User: The target is a phage PVL protein.

Target sequence: MKIVTKKQLNLSQLIEWIWENEIKNISCRRLNRRVFEYVWVNENSDIEFNEDMVFRKDDMFEFEVEEEITENTRFKELVCLDVDDDYCSYKNVSISDFLGDRVRAVYISNDDFTMTLIWHDGKLVG

Starting nanobody, numbered sequentially along its chain: QVQLVESGGGLVQAGGSLRLSCAASGSISSFLQMGWYRQAPGKQRELVAAIFGLSWTDYADSVKGRFTLSRDNAKNTVYLQMNSLKPEDTAVYYCNVYSGGEYWGQGTQVTVSS

Predicted structure:
Amino acid sequence: MKIVTKKQLNLSQLIEWIWENEIKNISCRRLNRRVFEYVWVNENSDIEFNEDMVFRKDDMFEFEVEEEITENTRFKELVCLDVDDDYCSYKNVSISDFLGDRVRAVYISNDDFTMTLIWHDGKLVG
Amino acid sequence: QVQLVESGGGLVQAGGSLRLSCAASGSISSFLQMGWYRQAPGKQRELVAAIFGLSWTDYADSVKGRFTLSRDNAKNTVYLQMNSLKPEDTAVYYCNVYSGGEYWGQGTQVTVSS
């Protein structure tokens, strides 16, 4: 199953993630600025930006990625809907940690405070 | 090299609507970013709206809820639907894309009369 997620990283984490994973062809928006400012990642995983851009160490960047997930993929946080219609949050878990439990659906939390359904009725969605 | 041609500008009364189009040479599905900037006389060029990623669209605060950015990959065209127009929306609107560099259209004038 592939999902589109939104991530946020500071500059040093972003650069490391791009080069370690050979990330290509994305735009990253700098957060908390009055004007919209971007860093672009080209087809060679090079990082491009406007020549007058000044980076501060507390700058955060937001971007979208496609990710392949399985029932064994571990997440920072999952939200589960149980058979009693209660929502519960769990940290550092995978879907497989709930196999055989009373769970009807599983969601991931996105960095923009939305949730994405990833599993229900015994199957990954999509 | 990417060429951009804007159209759809004009004169409109306050409260009216316009739809701007930006036709691109080449496939817009390969662009890292597409959007619209505007520049009013005596002011700096400012971002109005941009599409980046698969589902993410940015809007300037001054246009949120009134303007909608969309694209049609089959026509290689990006649209800006502008509703509830105000005199302060008067500006030259520029299409902008990022595809191995920044590319700009020639601009289209939007004038909103009171």
């Amino acid at each position: 199953m592939k999902i589109v997620t939104k991530k946020q990283l500071n500059l040093s984490q972003l650069i490391e993630w791009i080069w370690e994973n050979e990330i290509k062809n994305i735009s990253c928006r700098r957060l908390n600025r009055r004007v919209f400012e971007y860093v672009w990642v080209n087809e060679n995983s090079d990082i491009e930006f406007n020549e007058d851009m000044v980076f501060r160490k507390d700058d955060m960047f937001e971007f979208e990625v496609e990710e392949e997930i399985t029932e064994n993929t571990r997440f920072k946080e999952l939200v589960c809907l149980d058979v009693d219609d209660d929502y519960c949050s769990y940290k550092n878990v995978s879907i497989s940690d709930f196999l055989g439990d009373r769970v009807r659906a599983v969601y991931i939390s996105n960095d923009d405070f939305t949730m994405t359904l990833i599993w229900h009725d015994g199957k990954l969605v999509g | 090299q990417v060429q951009l041609v804007e159209s759809g500008g004009g004169l409109v009364q306050a409260g009216g609507s316009l739809r701007l189009s930006c036709a691109a040479s080449g496939s817009i599905s390969s662009f890292l970013q597409m959007g619209w900037y505007r520049q009013a006389p005596g002011k700096q060029r400012e971002l109005v709206a941009a599409i980046f990623g698969l589902s993410w669209t940015d809007y300037a605060d001054s246009v949120k809820g009134r303007f909608t950015l969309s694209r049609d990959n089959a026509k290689n065209t990006v649209y800006l639907q502008m509703n509830s127009l105000k005199p302060e929306d008067t500006a030259v609107y520029y299409c902008n894309v990022y595809s191995g560099g920044e590319y700009w259209g020639q601009g289209t004038q939007v004038t909103v009369s009171s």

All structures and binding effects here come from computation rather than measurement.

Would you keep the binder's Y59→T mutant or drop it?

Reply: Either way; predicted binding hardly shifts, so the starting design remains the template. Neither version has a reliable pose, leaving the role of this CDR2 position unclear.

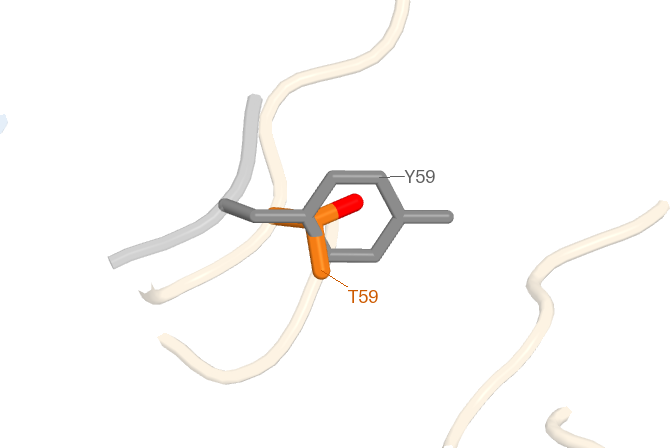
Y59→T, with the old side chain gray and the new one orange; target residues, blue in close-ups, are too distant to appear here. Only one of the repeated predictions is pictured each time, with dashes for its possible hydrogen bonds; the description keeps to bonds found in a majority of the models.

User: Does Q33→H + D58→T weaken or strengthen the binder's grip?

Reply: It is predicted to weaken it. CDR1 trades an amide for a ring and CDR2 loses a negative charge, but without a dependable pose, neither can be singled out.

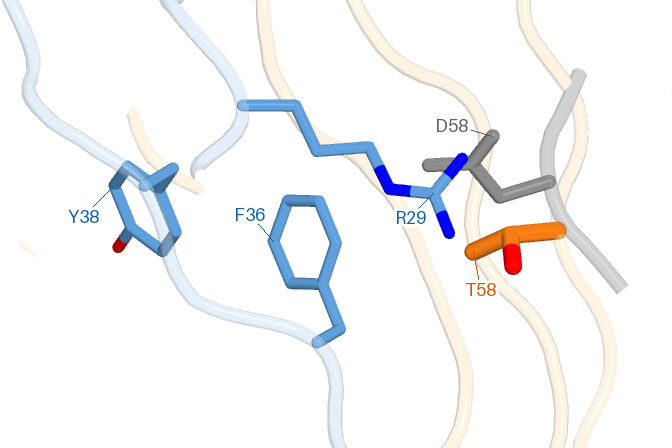
D58→T beside target R29, F36 and Y38.

User: Suppose L54→I were present. Would this be a poorer binder?

Reply: No, it is predicted to be about as good, and the template stays. This mutant does have a defined pose: I54 in CDR2 rests against target V4 and E66, with a backbone hydrogen bond to E64. The similar size and greasiness of the two side chains may explain the tie.

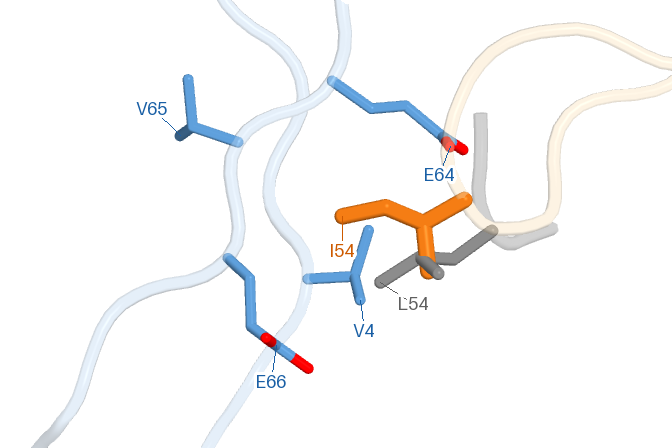
L54→I beside target V4, E64, V65 and E66.

User: I'm worried L32→I might wreck binding. Should I be?

Reply: No, it seems to leave predicted binding alone, and it is not carried forward. I32 in CDR1 lies along target strand residues N25, I26 and S27. The template offers no trustworthy leucine contacts for comparison.

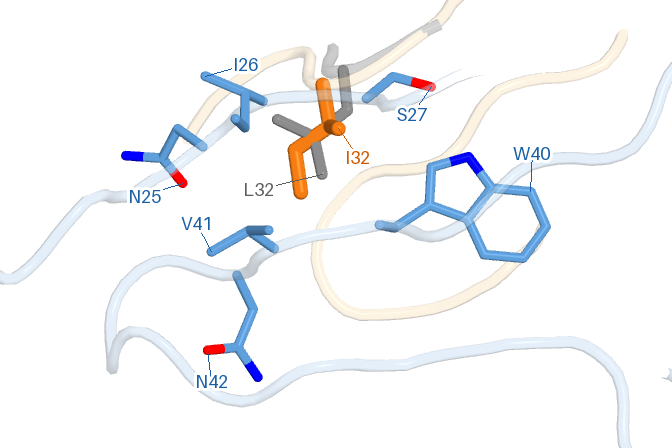
L32→I near target N25, I26, S27 and W40.

User: Is L32→V + D58→N a help, a hindrance or neither?

Reply: A predicted hindrance. One side chain shrinks and the other loses its charge, but the pose is too uncertain to show which matters.

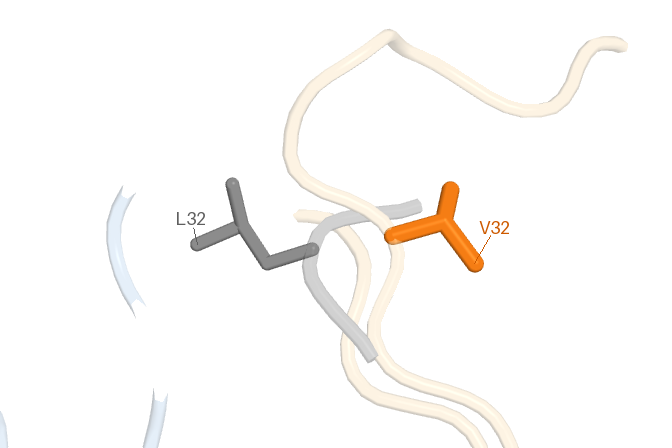
L32→V, with the old binder laid onto the new pose and no target residue close enough to draw.

User: Would you keep L54→K or drop it?

Reply: Drop it; computed binding suffers. No reliable contacts explain this, though the tolerance for isoleucine suggests that position 54 prefers a hydrophobic side chain to a charged one.

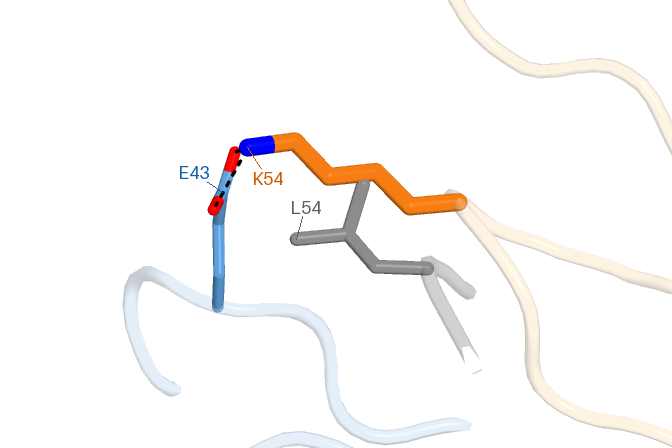
L54→K near target E43, with the old binder laid onto the new pose.

User: Does G53→R + L54→I loosen or tighten the grip?

Reply: Neither; the modelled grip is essentially unchanged, so the template stays. L54→I is also neutral alone, suggesting that arginine is tolerated at CDR2 position 53, although the pose is unresolved.

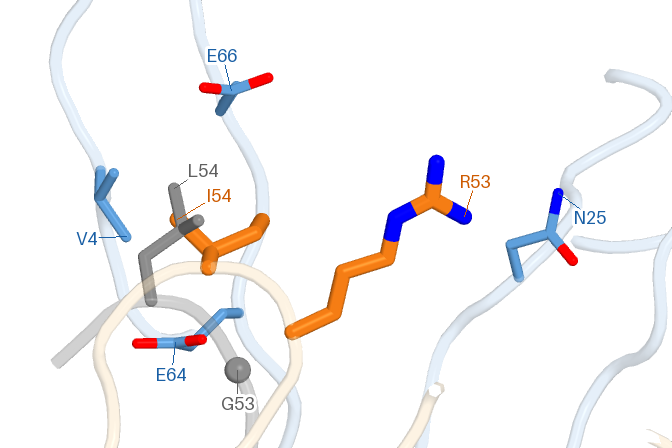
G53→R + L54→I near target V4, N25, E64 and E66.

User: Suppose the binder carried L32→I + Q33→R. Would it be poorer?

Reply: Yes, it is expected to be poorer. Since L32→I alone does no harm, suspicion falls on the long, charged arginine at 33, though there is no firm pose to check.

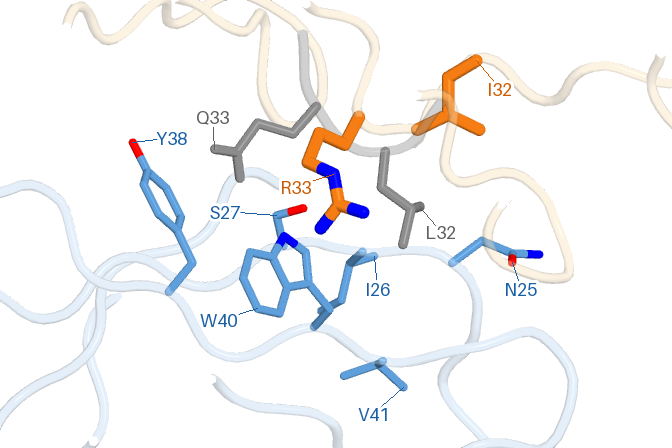
L32→I + Q33→R near target N25, S27, Y38 and W40.

User: Should I worry about F52→R + L54→Y?

Reply: No, predicted binding stays about level, and the template is unchanged. CDR2 gains a charge at 52 and a ring at 54, but where they meet the target is uncertain.

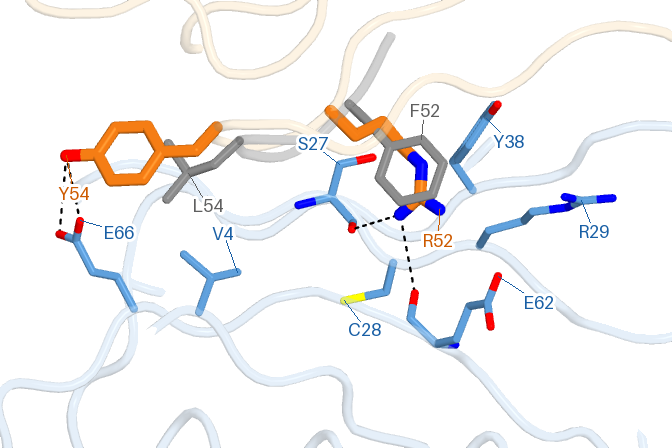
F52→R + L54→Y near target V4, R29, Y38, E62 and E66.

User: What is your verdict on L32→S + S55→H?

Reply: A hindrance, by prediction. Losing leucine's hydrophobic surface or adding bulk at CDR2 position 55 could each be costly, and no settled pose separates them.

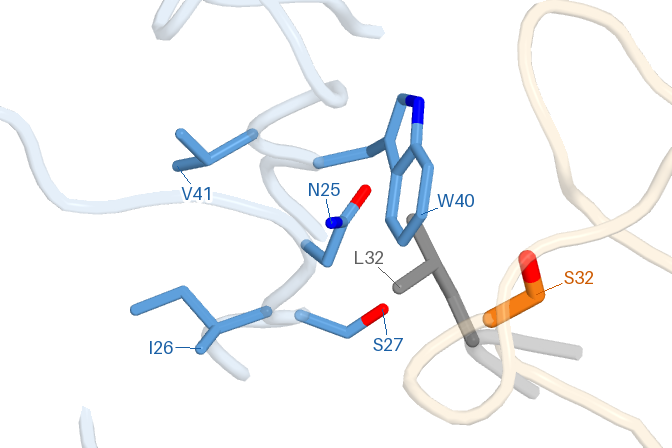
L32→S near target N25, I26, S27 and W40.

User: Keep or drop L32→D + G53→L?

Reply: Drop it; binding is expected to suffer. A charge replaces a hydrophobic group and a flexible glycine becomes bulky, but there are no dependable contacts to interpret.

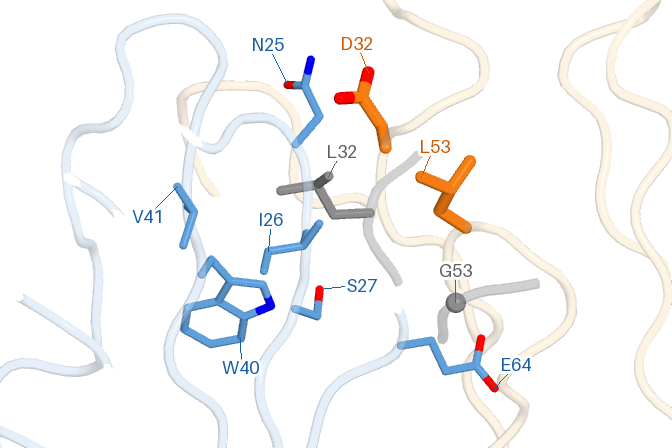
L32→D + G53→L near target N25, S27, W40 and E64.

User: Does D58→Y weaken or strengthen the grip?

Reply: It weakens the computed grip. The pose is uncertain, but this change comes alone, suggesting that aspartate's charge or compact size is useful.

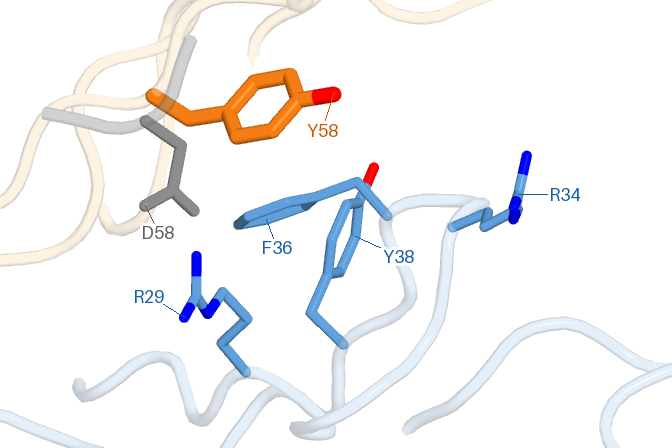
D58→Y beside target R29, R34, F36 and Y38.

User: Suppose L32→Q + D58→G were present. Would binding be poorer?

Reply: Yes, it is predicted to be poorer, again without a clear pose. Every mutant lacking D58 so far fares worse, although the polar glutamine at 32 may contribute here.

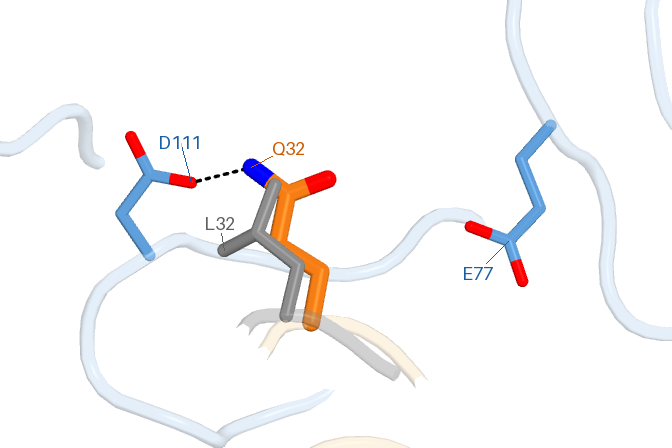
L32→Q near target E77 and D111, with the old binder laid onto the new pose.

User: I'm worried F52→V + Y98→R might wreck binding. Should I be?

Reply: No, it is predicted to enhance binding, and this mutant becomes the template. Where the starting design has no settled pose, V52 in CDR2 now sits against target Y38. R98 in CDR3 lies on target W40 and forms a salt bridge with target E48.

A compact valine may fit beside the tyrosine better than a second ring does, while arginine can both cover an aromatic face and pair with an acid. The changes come together, so neither earns sole credit.

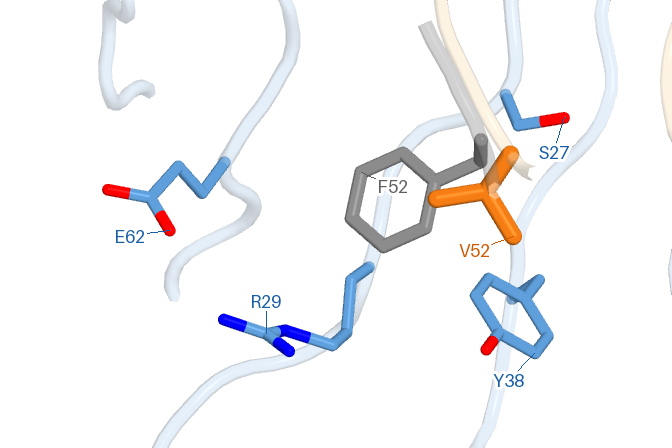
F52→V beside target S27, R29, Y38 and E62.

User: On that template, is W56→T + D58→G a help, a hindrance or neither?

Reply: A large predicted hindrance, so it is dropped. In the template's CDR2, W56 spreads over target K6, R29, E62, F63 and E64. Binder D58 touches target R29 and F36, forms a salt bridge with that arginine and hydrogen-bonds to target Y38. The mutant has no reliable pose, plausibly because threonine covers less surface and glycine supplies neither polar interaction.

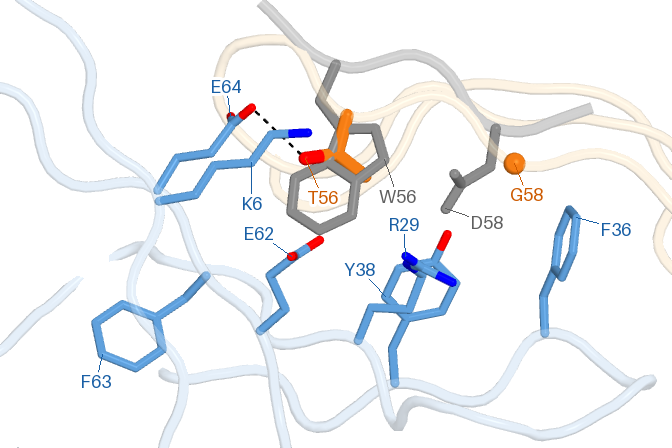
W56→T + D58→G among target K6, R29, F36, Y38, E62, F63 and E64.

User: Would you keep G100→N or drop it?

Reply: Keep it; modelled binding improves, making this the template. G100 in CDR3 has no consistent target contact, whereas N100 touches and hydrogen-bonds to target E43. An amide suits that acidic partner, which may explain the gain. Binder L32 also picks up a backbone hydrogen bond to target S27.

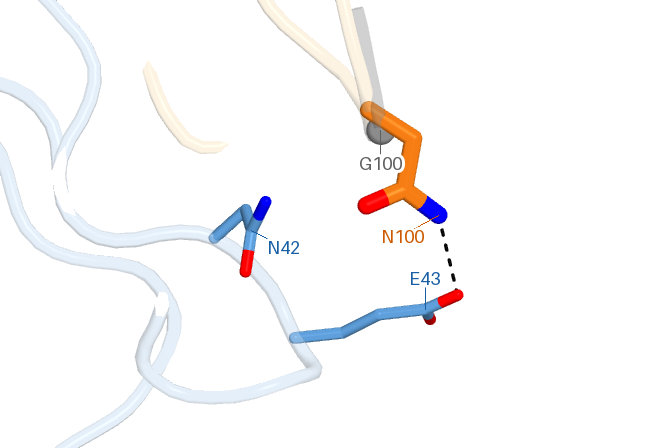
G100→N beside target N42 and E43.

User: Does Q33→I + W56→M weaken or strengthen the grip?

Reply: It strengthens the predicted grip, and both changes join the template. I33 gives up glutamine's hydrogen bonds to target S27 and W40 but still rests on target Y38 and W40. M56 keeps tryptophan's contacts with target R29, E62, F63 and E64, losing K6 and a backbone hydrogen bond to E64.

Elsewhere, binder A50 gains contact with target F36 and Y38, and binder V52 with target S27. Binder R98 loses its salt bridge, while D58 and N100 stop packing against target R29 and E43, respectively. A closer hydrophobic fit around the target's aromatic rings may outweigh these losses, but neither change is tested alone.

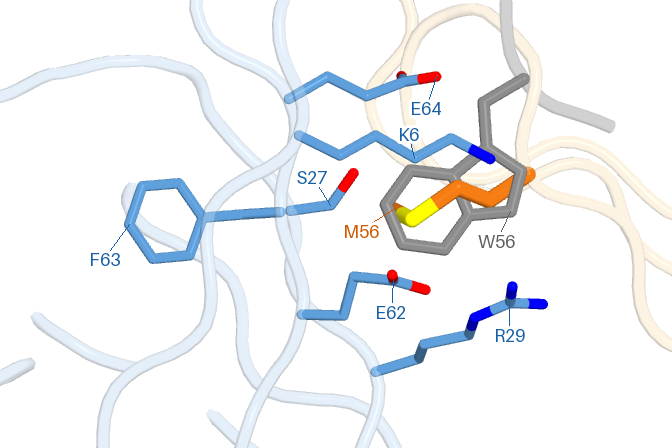
W56→M among target K6, S27, R29, E62, F63 and E64.

User: Suppose G53→T + R98→F were added. Would the binder be poorer?

Reply: Yes, far poorer in the prediction, so the template stays. G53 makes a backbone hydrogen bond to target S27, whereas T53 only grazes target S27 and E64. F98 keeps arginine's contact with target W40 and adds Y38.

Binder I33 and L54 gain contacts with target S27 and E66, respectively, and binder S99 gains a backbone hydrogen bond to target W40. However, binder L32 leaves target I26, and binder A50 leaves target F36 and Y38. The loops may be seated less well, and either change could be responsible.

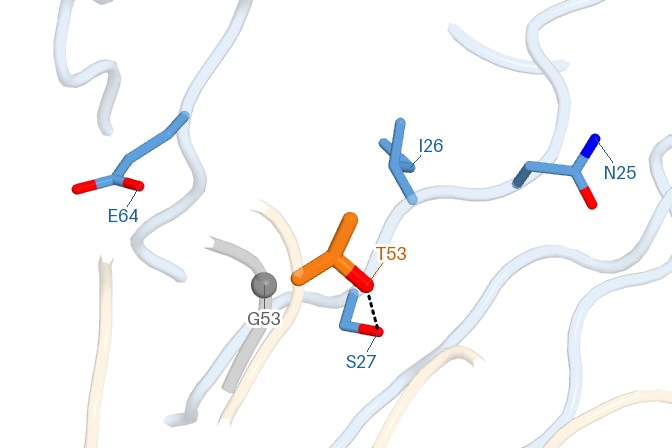
G53→T beside target N25, I26, S27 and E64.

User: Should I worry that Y59→R might spoil binding?

Reply: Yes, binding is predicted to worsen sharply, so it is dropped. Y59 only brushes target V35 and F36, and R59 brushes just F36, so direct contacts explain little. Binder I33 loses target W40, and binder A50 loses target F36 and Y38, although M56 gains a backbone hydrogen bond to target E64 and R98 regains its salt bridge to target E48. Arginine may disturb the packing around those rings indirectly.

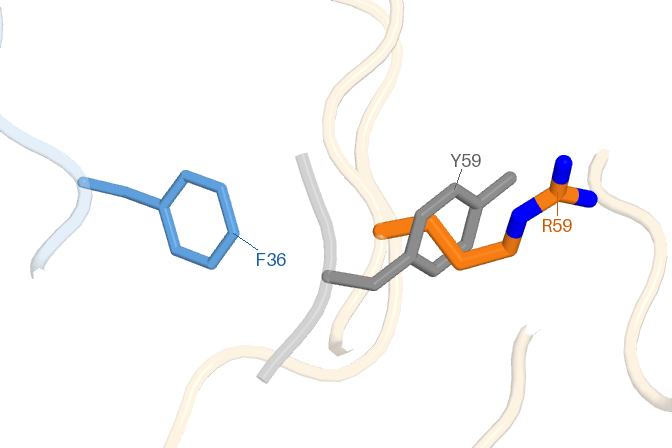
Y59→R beside target F36.

User: Which design is best overall?

Reply: The one carrying Q33→I + F52→V + W56→M + Y98→R + G100→N. It is predicted to bind far better than the start, with moderate confidence in its modelled interface.

Final sequence: QVQLVESGGGLVQAGGSLRLSCAASGSISSFLIMGWYRQAPGKQRELVAAIVGLSMTDYADSVKGRFTLSRDNAKNTVYLQMNSLKPEDTAVYYCNVRSNGEYWGQGTQVTVSS

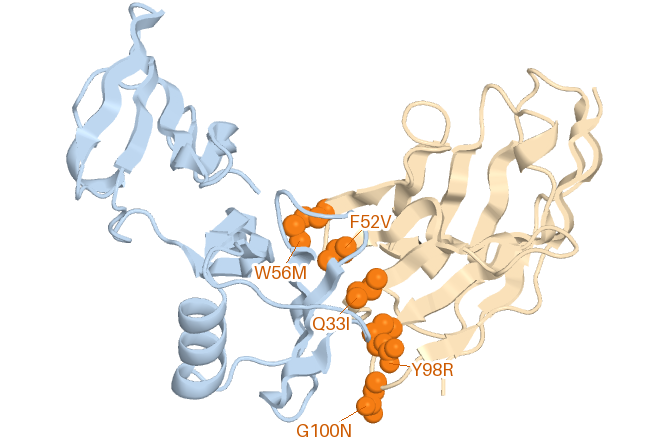
The whole final complex, with the target pale blue, the binder pale orange and the side chains that differ from the start as orange spheres.

User: What does this target want from a binder?

Reply: The predictions favor mostly compact hydrophobic side chains around the target's F36, Y38 and W40. Binder I33, A50 and V52 meet these rings, helped by framework L47 and A60 on F36, and by L32 and the long R98 side chain on W40.

They also favor backbone hydrogen bonds to the target's strands: binder L32 and G53 to S27, binder L54 and S55 to E64, and binder T57 to R29. In CDR2, they favor leucine or isoleucine at 54 beside target V4, methionine at 56 across target R29 and E62 to E64, and aspartate at 58 to pair with target R29 and Y38. Asparagine is preferred to glycine at binder position 100, though it is not among the final interface's steady contacts.

They argue against replacing binder D58, or placing lysine at 54 or arginine at 59. Polar residues at 32, arginine at 33, threonine at 56 and G53→T + R98→F also look unfavorable, but that evidence comes only from paired changes.